The starting design is an antibody Fv that sits against a largely acidic surface of a DUF6884 domain-containing protein. Every structure and binding outcome described here comes from computation rather than experiment.

Target sequence: MEIGLVSCTKSKRDAAASPRDLYDESAFFRKAREYAETHHDDWYILSAKHGLLDPDGPPIDPYDDTLSGAPVARKRDWAQHVATQLQEEHILDDAERLVFHAGRDYYDELIPILTDIDATITTDTPTDGLQFGETLAWYNEQL

Starting design: VH: EVTLKESGPALVKPTQTLTLTCTFSGFSATGILFQVGWIRQPPGKALEWLANIWAEDVKAYNPSLKNRLTISKDTSKNQVVLTMTNMDPVDTATYYCARLGSRSRIVWGQGTMVTVSS VL: DIQMTQSPSSLSASVGDRVTITCLASEDISNRLAWYQQKPGKAPKLLIYAASILRSGVPSRFSGSGSGTDYTLTISSLQPEDFATYYCQQNRNFPLTFGGGTKVEIK

In silico complex, binder last:
């Protein structure tokens, strides 16, 4: 299976919403979500506060927590938590490819942990090295 | 393989409390992806959502029925239970439990017919 | 609550016909729409998720389209096994709500 992992964003709705809808004010999130829904077998949200989220999970409150600029130790603890969630939900059991719609603060510590768990899983970061406008342009060409 | 099966009485008298049990297999009752709902369908009529339960006992109810409905889970038995008080003949329907969520995770039970009459 | 108005309530068609079913939401549901097929005595079967995404194993003659409040299910060439009742359902907001159904009958 091919699995999409979409990071949370700073821009959030003012009130509680399902995880898939909480980040609707972010152009990045809307485009990444549309891409994941049309190209991947399943997709999940990487939340700085909650770890792994089901896009169709119960409403959650807006929050300010971020991994942007966070110490490596915090990002590694978060990454271990997410990796544990992916294992416990058996998401990695059938995964062949993980596609990260996220910045380096979300995947840099996570990808090595996942590779150690199962070296046969391919990881992709299709917007790595792109600036914000280039990222949106890339999604527009794919969508 | 994910399966869900509804069980409970086929006949209930008006004013009685209905208790339905959904027994499921193939997914975890404690994981972040856990989402089970109840939906009913009166004979020849549209589907009506009743309630959802997620992990950590987060719940949602149809507001038109919220004072009559209670949803709970028993993780040790892989069961979700729906209780509906003060049954009336208009509540006669097929009751379904379903694993809800996105795309590949959605699976419905076969349904159980509940008739409410004297 | 988001109300879902489905039309027509029934239709008669022949094998090979193109069939179109419309679903109208009372407010924007941002493509949070599913299409279900239901045969007599059976549970609903999910065909389409997110307005246009075909569930694995569903024949390619089924397609979904639309945005905002207006959504359409199309069966490009009706087959004998497609005679059923079809329901739309929104999952934008709770309570989850369904359309009234469209019964597709053999002509």
């Amino acid at each position: 299976m091919e699995i999409g992992l979409v990071s949370c964003t700073k821009s959030k709705r003012d009130a509680a919403a399902s995880p898939r809808d909480l980040y609707d004010e972010s152009a990045f999130f809307r485009k990444a979500r549309e891409y994941a829904e049309t190209h991947h077998d399943d997709w999940y949200i990487l939340s700085a506060k909650h770890g792994l989220l089901d896009p169709d999970g119960p409403p959650i409150d807006p929050y300010d927590d971020t991994l942007s600029g966070a110490p490596v130790a915090r990002k590694r603890d978060w990454a271990q938590h997410v990796a544990t969630q992916l294992q416990e939900e058996h998401i990695l059991d059938d995964a062949e490819r993980l596609v990260f719609h996220a910045g380096r603060d979300y995947y840099d510590e996570l990808i090595p942990i996942l590779t150690d768990i199962d070296a046969t899983i391919t990881t992709d970061t299709p917007t790595d090295g792109l600036q914000f406008g280039e990222t949106l342009a890339w999604y527009n060409e794919q969508l | 393989e994910v399966t869900l099966k509804e069980s409970g009485p086929a006949l209930v008298k008006p004013t009685q409390t209905l208790t339905l049990t959904c027994t499921f297999s193939g997914f975890s009752a404690t994981g972040i992806l856990f989402q089970v709902g109840w939906i009913r369908q009166p004979p020849g009529k549209a589907l009506e959502w009743l309630a959802n339960i997620w992990a950590e006992d987060v719940k949602a109810y149809n507001p038109s029925l919220k004072n009559r409905l209670t949803i709970s889970k028993d993780t040790s038995k892989n069961q979700v239970v729906l209780t509906m008080t003060n049954m009336d003949p208009v509540d006669t329907a097929t009751y379904y439990c379903a694993r809800l969520g996105s795309r590949s995770r959605i699976v419905w039970g076969q349904g159980t017919m509940v008739t409410v009459s004297s | 609550d988001i109300q879902m108005t489905q039309s027509p309530s029934s239709l008669s068609a022949s094998v090979g016909d193109r069939v179109t079913i419309t679903c109208l939401a009372s407010e924007d549901i941002s493509n949070r729409l599913a299409w279900y097929q239901q045969k007599p005595g059976k549970a609903p079967k999910l065909l389409i998720y997110a307005a246009s995404i075909l569930r694995s194993g569903v024949p390619s003659r089924f397609s979904g389209s639309g945005s905002g409040t207006d959504y359409t299910l199309t069966i490009s060439s009706l087959q004998p096994e497609d005679f059923a009742t079809y329901y739309c359902q929104q999952n934008r907001n709770f309570p989850l709500t369904f359309g009234g159904g469209t019964k597709v009958e053999i002509k």

Binder residues carry the prefix H: (heavy) or L: (light) and are numbered sequentially along each chain; target residues have no prefix. In CDR-H1, H:Ile32 and H:Leu33 lie against a patch that includes Tyr44, Leu52, Asp54 and Glu89. H:Trp54 of CDR-H2 covers the loop at Gly57 and Pro58, while CDR-H3 reaches Glu37, Asp42, Asp54 and Asp56. L:Arg32 and L:Arg92 form salt bridges with Asp21 on a target helix.

## Candidate 1: H:Ser104Arg

The H:Ser104Arg variant is set against the starting design, and its predicted binding is superior. The CDR-H3 serine hydrogen-bonds to Asp42, whereas arginine forms a salt bridge with it and also touches Met1. Neighbouring H:Arg105 gains a bridge to Asp42 too, so charge pairing plausibly explains the gain. This becomes the running best.

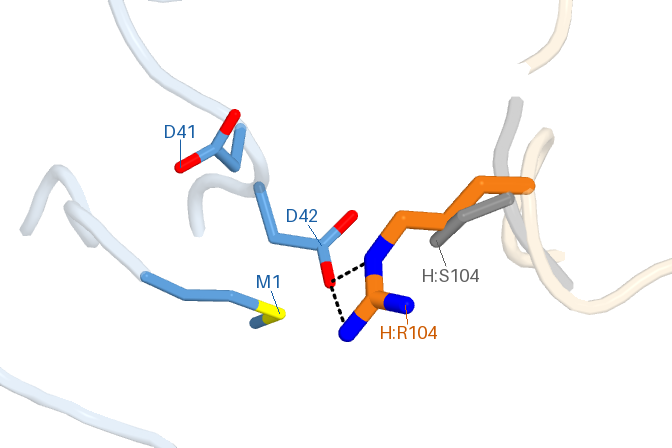
H:Ser104Arg, with the old side chain in gray, the new in orange, and target residues Met1, Asp41 and Asp42 in blue. In every panel, a dashed line is a polar contact in that particular model; the text follows the consensus of the predictions, so the two can differ.

## Candidate 2: L:Ile53Val

As a result of L:Ile53Val, predicted affinity is neither gained nor lost. This CDR-L2 isoleucine only grazes Glu37, and the shorter valine rests against Thr38 instead. One minor contact seems as good as the other, and the running best stands.

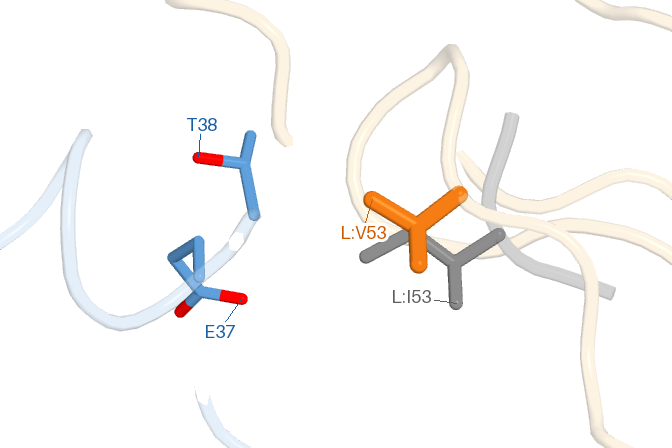
L:Ile53Val beside target Glu37 and Thr38.

## Candidate 3: H:Leu33Arg

If we introduce H:Leu33Arg, we see tighter modelled binding. Leucine lies against Tyr44, Asp54, Glu89 and Ile91, but its side chain offers their polar groups no partner. Arginine stays against Tyr44 and adds hydrogen bonds to it and to the Glu89 backbone. These apparently outweigh the lost packing, including that of H:Arg104 on Met1 and Asp42. The substitution is carried forward.

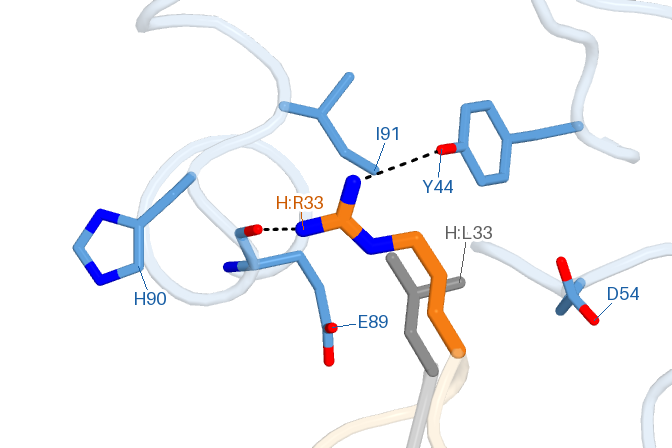
H:Leu33Arg among target Tyr44, Asp54, Glu89 and Ile91.

## Candidate 4: H:Ser102Ala

When H:Ser102Ala is introduced into the running best, predicted binding is essentially unchanged. This CDR-H3 position loses its backbone hydrogen bond to Asp56, which alanine merely brushes. L:Ile53 also loses its packing and L:Arg92 its bridge to Asp21. The contacts do not explain why this costs so little. Serine is retained.

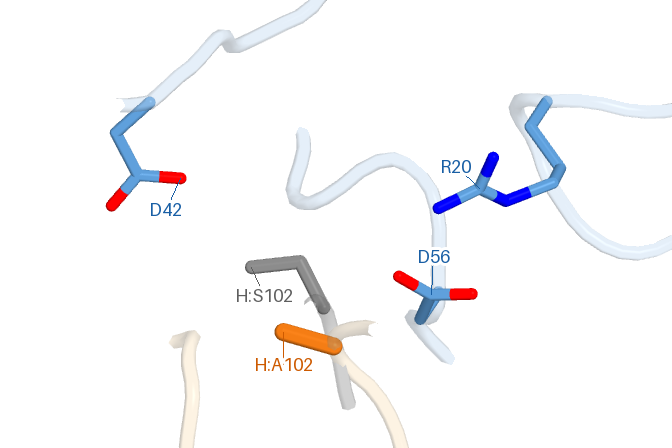
H:Ser102Ala with target Arg20, Asp42 and Asp56.

## Candidate 5: H:Ile32Pro

Carrying H:Ile32Pro, the Fv is predicted to bind far more weakly than the running best. Isoleucine nestles against Leu52, Leu53, Asp54 and Glu89, with a backbone hydrogen bond to Glu89. The proline variant cannot be placed on the target with confidence. Proline lacks an amide hydrogen and restricts the backbone, either of which could disrupt CDR-H1. It is discarded.

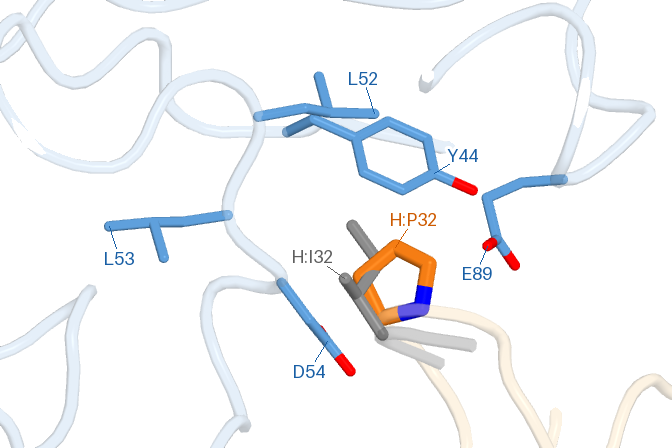
H:Ile32Pro with target Leu52, Leu53, Asp54 and Glu89.

## Candidate 6: H:Val58Leu, H:Ser102Leu, L:Arg32Tyr

Set against the running best, the variant with H:Val58Leu, H:Ser102Leu and L:Arg32Tyr is far inferior in computed binding. H:Leu58 preserves the CDR-H2 contact with Pro58, but H:Leu102 trades the Asp56 hydrogen bond for contact with Arg20. In CDR-L1, tyrosine removes a charge repulsion with Arg20 and hydrogen-bonds to its backbone and to target Arg33, yet forfeits the Asp21 salt bridge. Losing the acidic partners may be the cost, though no substitution is isolated. None is kept.

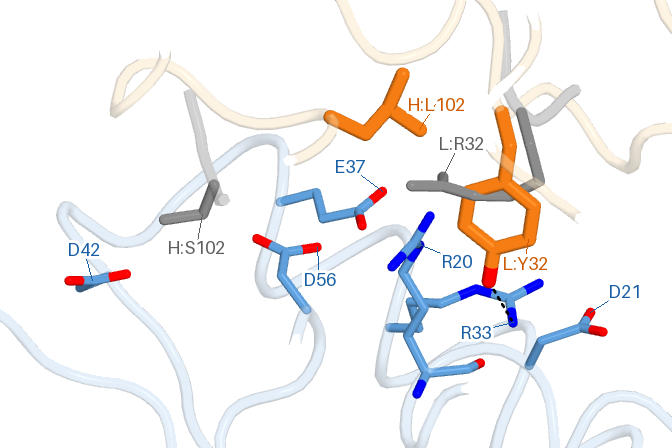
L:Arg32Tyr and H:Ser102Leu near target Arg20, Asp21, Arg33 and Asp56.

## Candidate 7: H:Gly101Arg

H:Gly101Arg results in no appreciable gain or loss of predicted affinity. Where the CDR-H3 glycine hardly reaches Asp56, arginine forms salt bridges with Asp42 and Asp54, while L:Ile53 leaves Glu37 and Thr38. That loss, or the cost of stripping water from the charges, may offset the new bridges. Glycine stays.

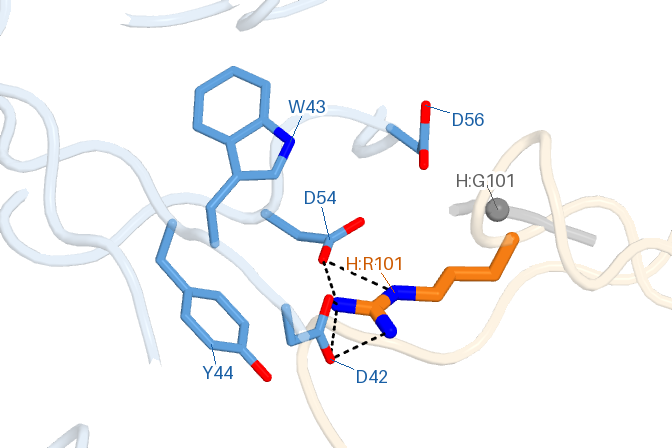
H:Gly101Arg near target Asp42, Asp54 and Asp56.

## Candidate 8: H:Arg104Gln

If we introduce H:Arg104Gln, modelled binding holds steady. In the running best, this arginine hydrogen-bonds to the Asp41 backbone and no longer bridges to Asp42. Glutamine makes no lasting contact, and H:Ser102 loses its bond to Asp56. The charge here seems dispensable once H:Arg33 is present, although the running best is left as it is.

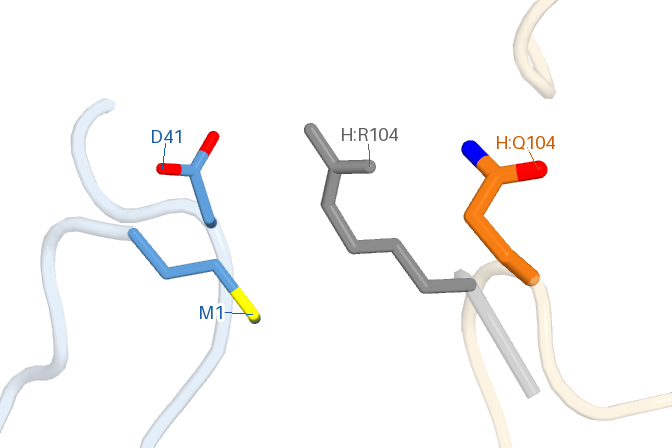
H:Arg104Gln beside target Met1 and Asp41.

## Candidate 9: H:Ile32Leu

When H:Ile32Leu is introduced, predicted binding remains about the same. Leucine preserves the backbone bond to Glu89 and most of the packing, exchanging Leu53 for Tyr44, and H:Trp54 gains contact with Pro59. The site evidently tolerates another aliphatic side chain of equal size. Isoleucine is retained.

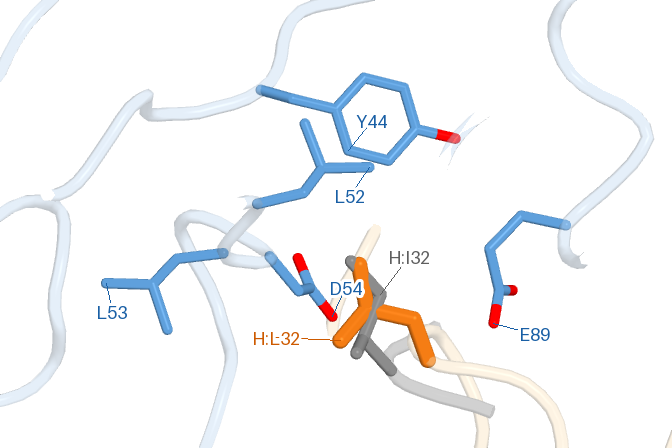
H:Ile32Leu among target Tyr44, Leu52, Leu53 and Glu89.

## Candidate 10: H:Ile32His, H:Arg33Glu, H:Arg105Lys

Carrying H:Ile32His, H:Arg33Glu and H:Arg105Lys, the Fv is expected to be a much weaker binder. Histidine holds Glu89 but loses Leu52, Leu53 and Asp54. Glutamate still hydrogen-bonds to Tyr44 but brings negative charge close to Asp42 and Asp54. Lysine preserves the Asp42 bridge, while L:Arg92 loses its bridge to Asp21. Repulsion and poorer packing are both plausible causes, and the set is dropped.

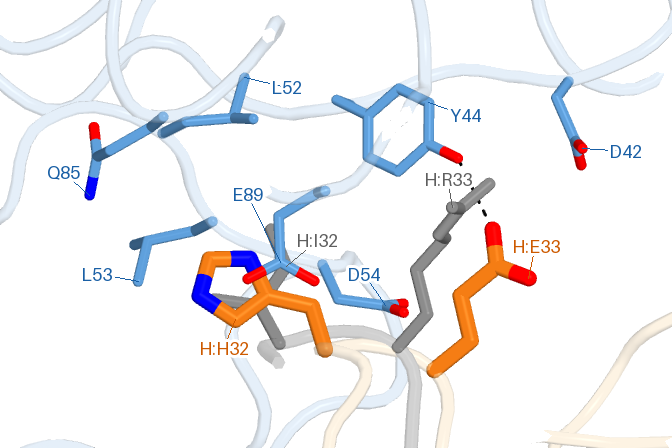
H:Arg33Glu and H:Ile32His near target Asp42, Tyr44, Asp54 and Glu89.

## Candidate 11: H:Ile32Tyr

The H:Ile32Tyr variant is compared with the running best, and its predicted binding is far inferior. Tyrosine keeps Leu52, Asp54, Glu89 and the backbone hydrogen bond, losing only Leu53. So modest a change in contacts does not explain the drop, though the bulky ring may fit poorly. Isoleucine stays.

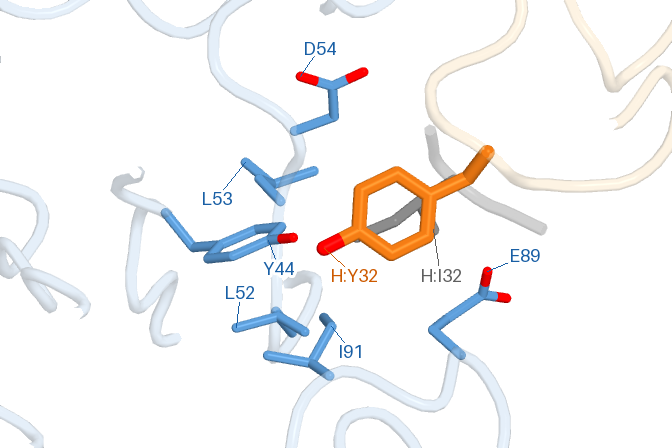
H:Ile32Tyr among target Leu52, Leu53, Asp54 and Glu89.

## Candidate 12: H:Ser102Leu, H:Arg105Ser, L:Arg92Gln

As a result of H:Ser102Leu, H:Arg105Ser and L:Arg92Gln, much predicted affinity is lost. H:Leu102 keeps the backbone bond to Asp56, although H:Trp54 loses its own bond to that residue. Serine gives up the Asp42 salt bridge, and glutamine in CDR-L3 gives up those with Asp21 and Asp24. Removing positive charge from both acidic patches probably contributes, and the substitutions are set aside.

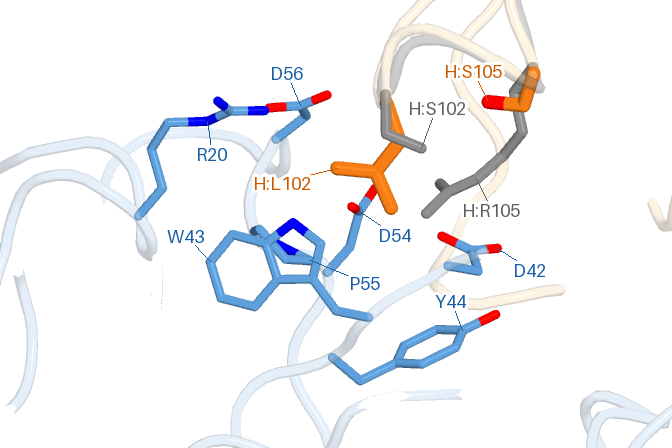
H:Ser102Leu and H:Arg105Ser near target Asp42, Asp54 and Asp56.

## Candidate 13: H:Trp54Phe, L:Ile53Gln, L:Arg92Glu

If we combine H:Trp54Phe, L:Ile53Gln and L:Arg92Glu, we see far looser modelled binding. Phenylalanine still covers Gly57 and Pro58 but lacks the indole NH to bond to the Asp56 backbone; H:Gln35 and H:Ser102 also lose their bonds to Asp56. L:Gln53 leaves Glu37 and Thr38, and L:Glu92 replaces salt bridges with repulsion at Asp21. Any of these could contribute, and none is adopted.

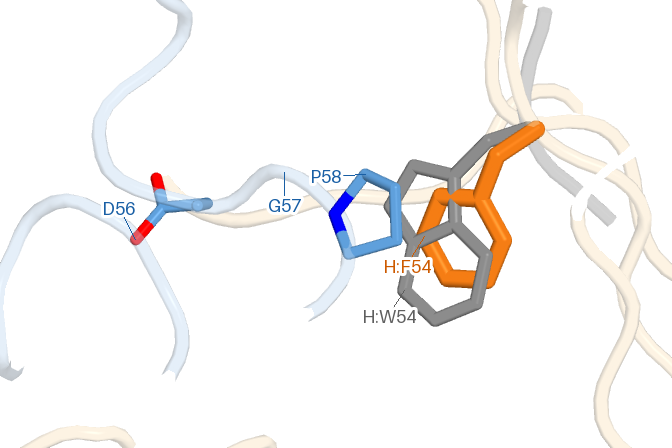
H:Trp54Phe beside target Asp56, Gly57 and Pro58.

## Candidate 14: H:Gly31Asn, H:Ile32Tyr, H:Trp54Tyr

When H:Gly31Asn, H:Ile32Tyr and H:Trp54Tyr enter the running best, predicted binding is greatly weakened. The original residues span the surface from Glu89, which H:Gly31 only skims, to Pro58. No reliable binding arrangement emerges for the variant, so its contacts cannot be read. H:Ile32Tyr is damaging alone and may suffice, leaving the other effects unknown. The running best stands.

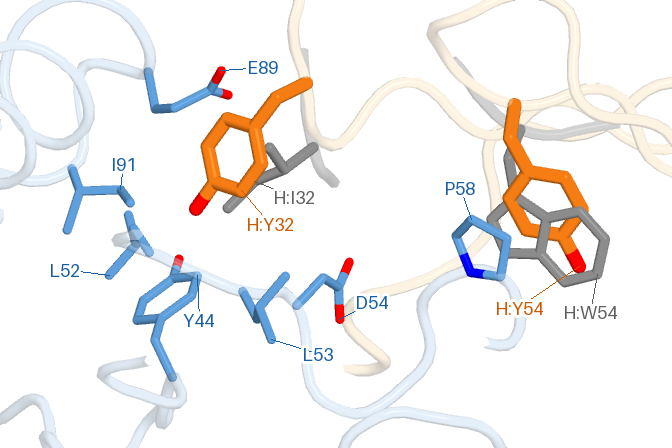
H:Ile32Tyr and H:Trp54Tyr with target Leu52, Asp54, Pro58 and Glu89.

## Candidate 15: H:Arg33Lys, H:Arg103Gly, H:Arg104Ser

Carrying H:Arg33Lys, H:Arg103Gly and H:Arg104Ser, the Fv is predicted to be a stronger binder than the running best. Lysine remains against Tyr44 and exchanges arginine's hydrogen bonds for salt bridges with Asp42 and Asp54. H:Gly103 and H:Ser104 release Glu37 and Asp41 respectively, and L:Ile53 loses its packing, while H:Trp54 gains Pro59 and L:Asn93 hydrogen-bonds to Arg13. A well-placed charge may serve better than a crowd of arginines, but the credit cannot be divided. All three substitutions are kept.

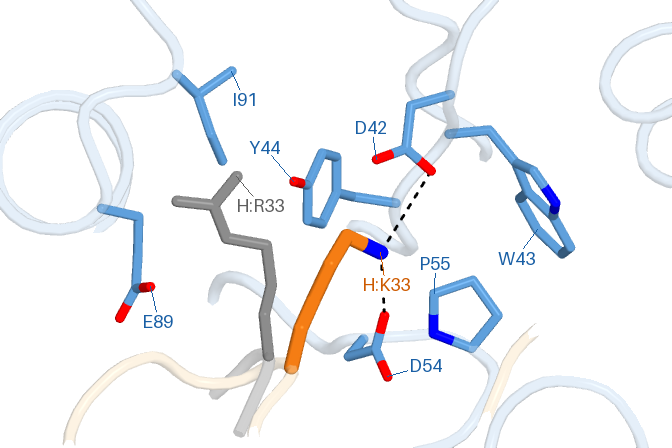
H:Arg33Lys among target Asp42, Tyr44, Asp54 and Glu89.

## What the target wants from a binder

Candidate 15 is the best overall, with a confidently modelled interface and far better predicted binding than the start. Because H:Ser104 is restored, its net substitutions are H:Leu33Lys and H:Arg103Gly.

Final design: VH: EVTLKESGPALVKPTQTLTLTCTFSGFSATGIKFQVGWIRQPPGKALEWLANIWAEDVKAYNPSLKNRLTISKDTSKNQVVLTMTNMDPVDTATYYCARLGSGSRIVWGQGTMVTVSS VL: DIQMTQSPSSLSASVGDRVTITCLASEDISNRLAWYQQKPGKAPKLLIYAASILRSGVPSRFSGSGSGTDYTLTISSLQPEDFATYYCQQNRNFPLTFGGGTKVEIK

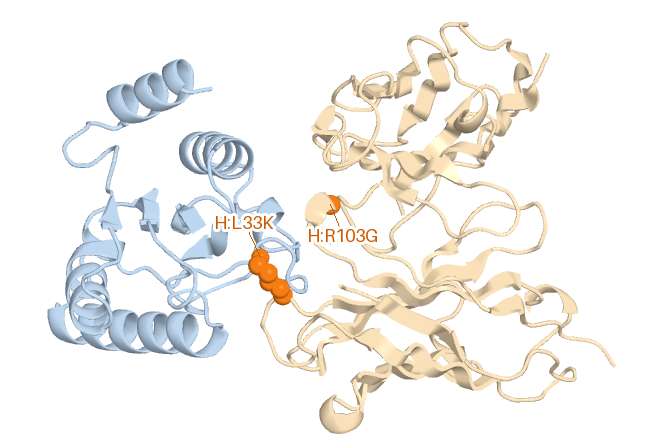
The final complex, with the target in pale blue, the binder in pale orange, and side chains that differ from the start as orange spheres.

The predictions favor an aliphatic residue followed by a basic one in CDR-H1. Isoleucine or leucine at H:32 fits against Leu52 and holds a backbone bond to Glu89. At H:33, a long, positively charged side chain lies along Tyr44 and, in the best design, pairs with Asp42 and Asp54.

They also favor keeping H:Trp54 and H:Gln35 on the loop around Asp56, and L:Arg32 and L:Arg92 beside Asp21, although the evidence here rests on contacts and combined substitutions. Conservative changes at H:102 and L:53 matter little, and once H:33 is basic, arginine at H:101 or H:104 offers no clear advantage.

The clearest choices to avoid are proline and tyrosine at H:32. The combined variants also argue against acidic residues at H:33 or L:92, and against removing the light chain's salt bridges to Asp21.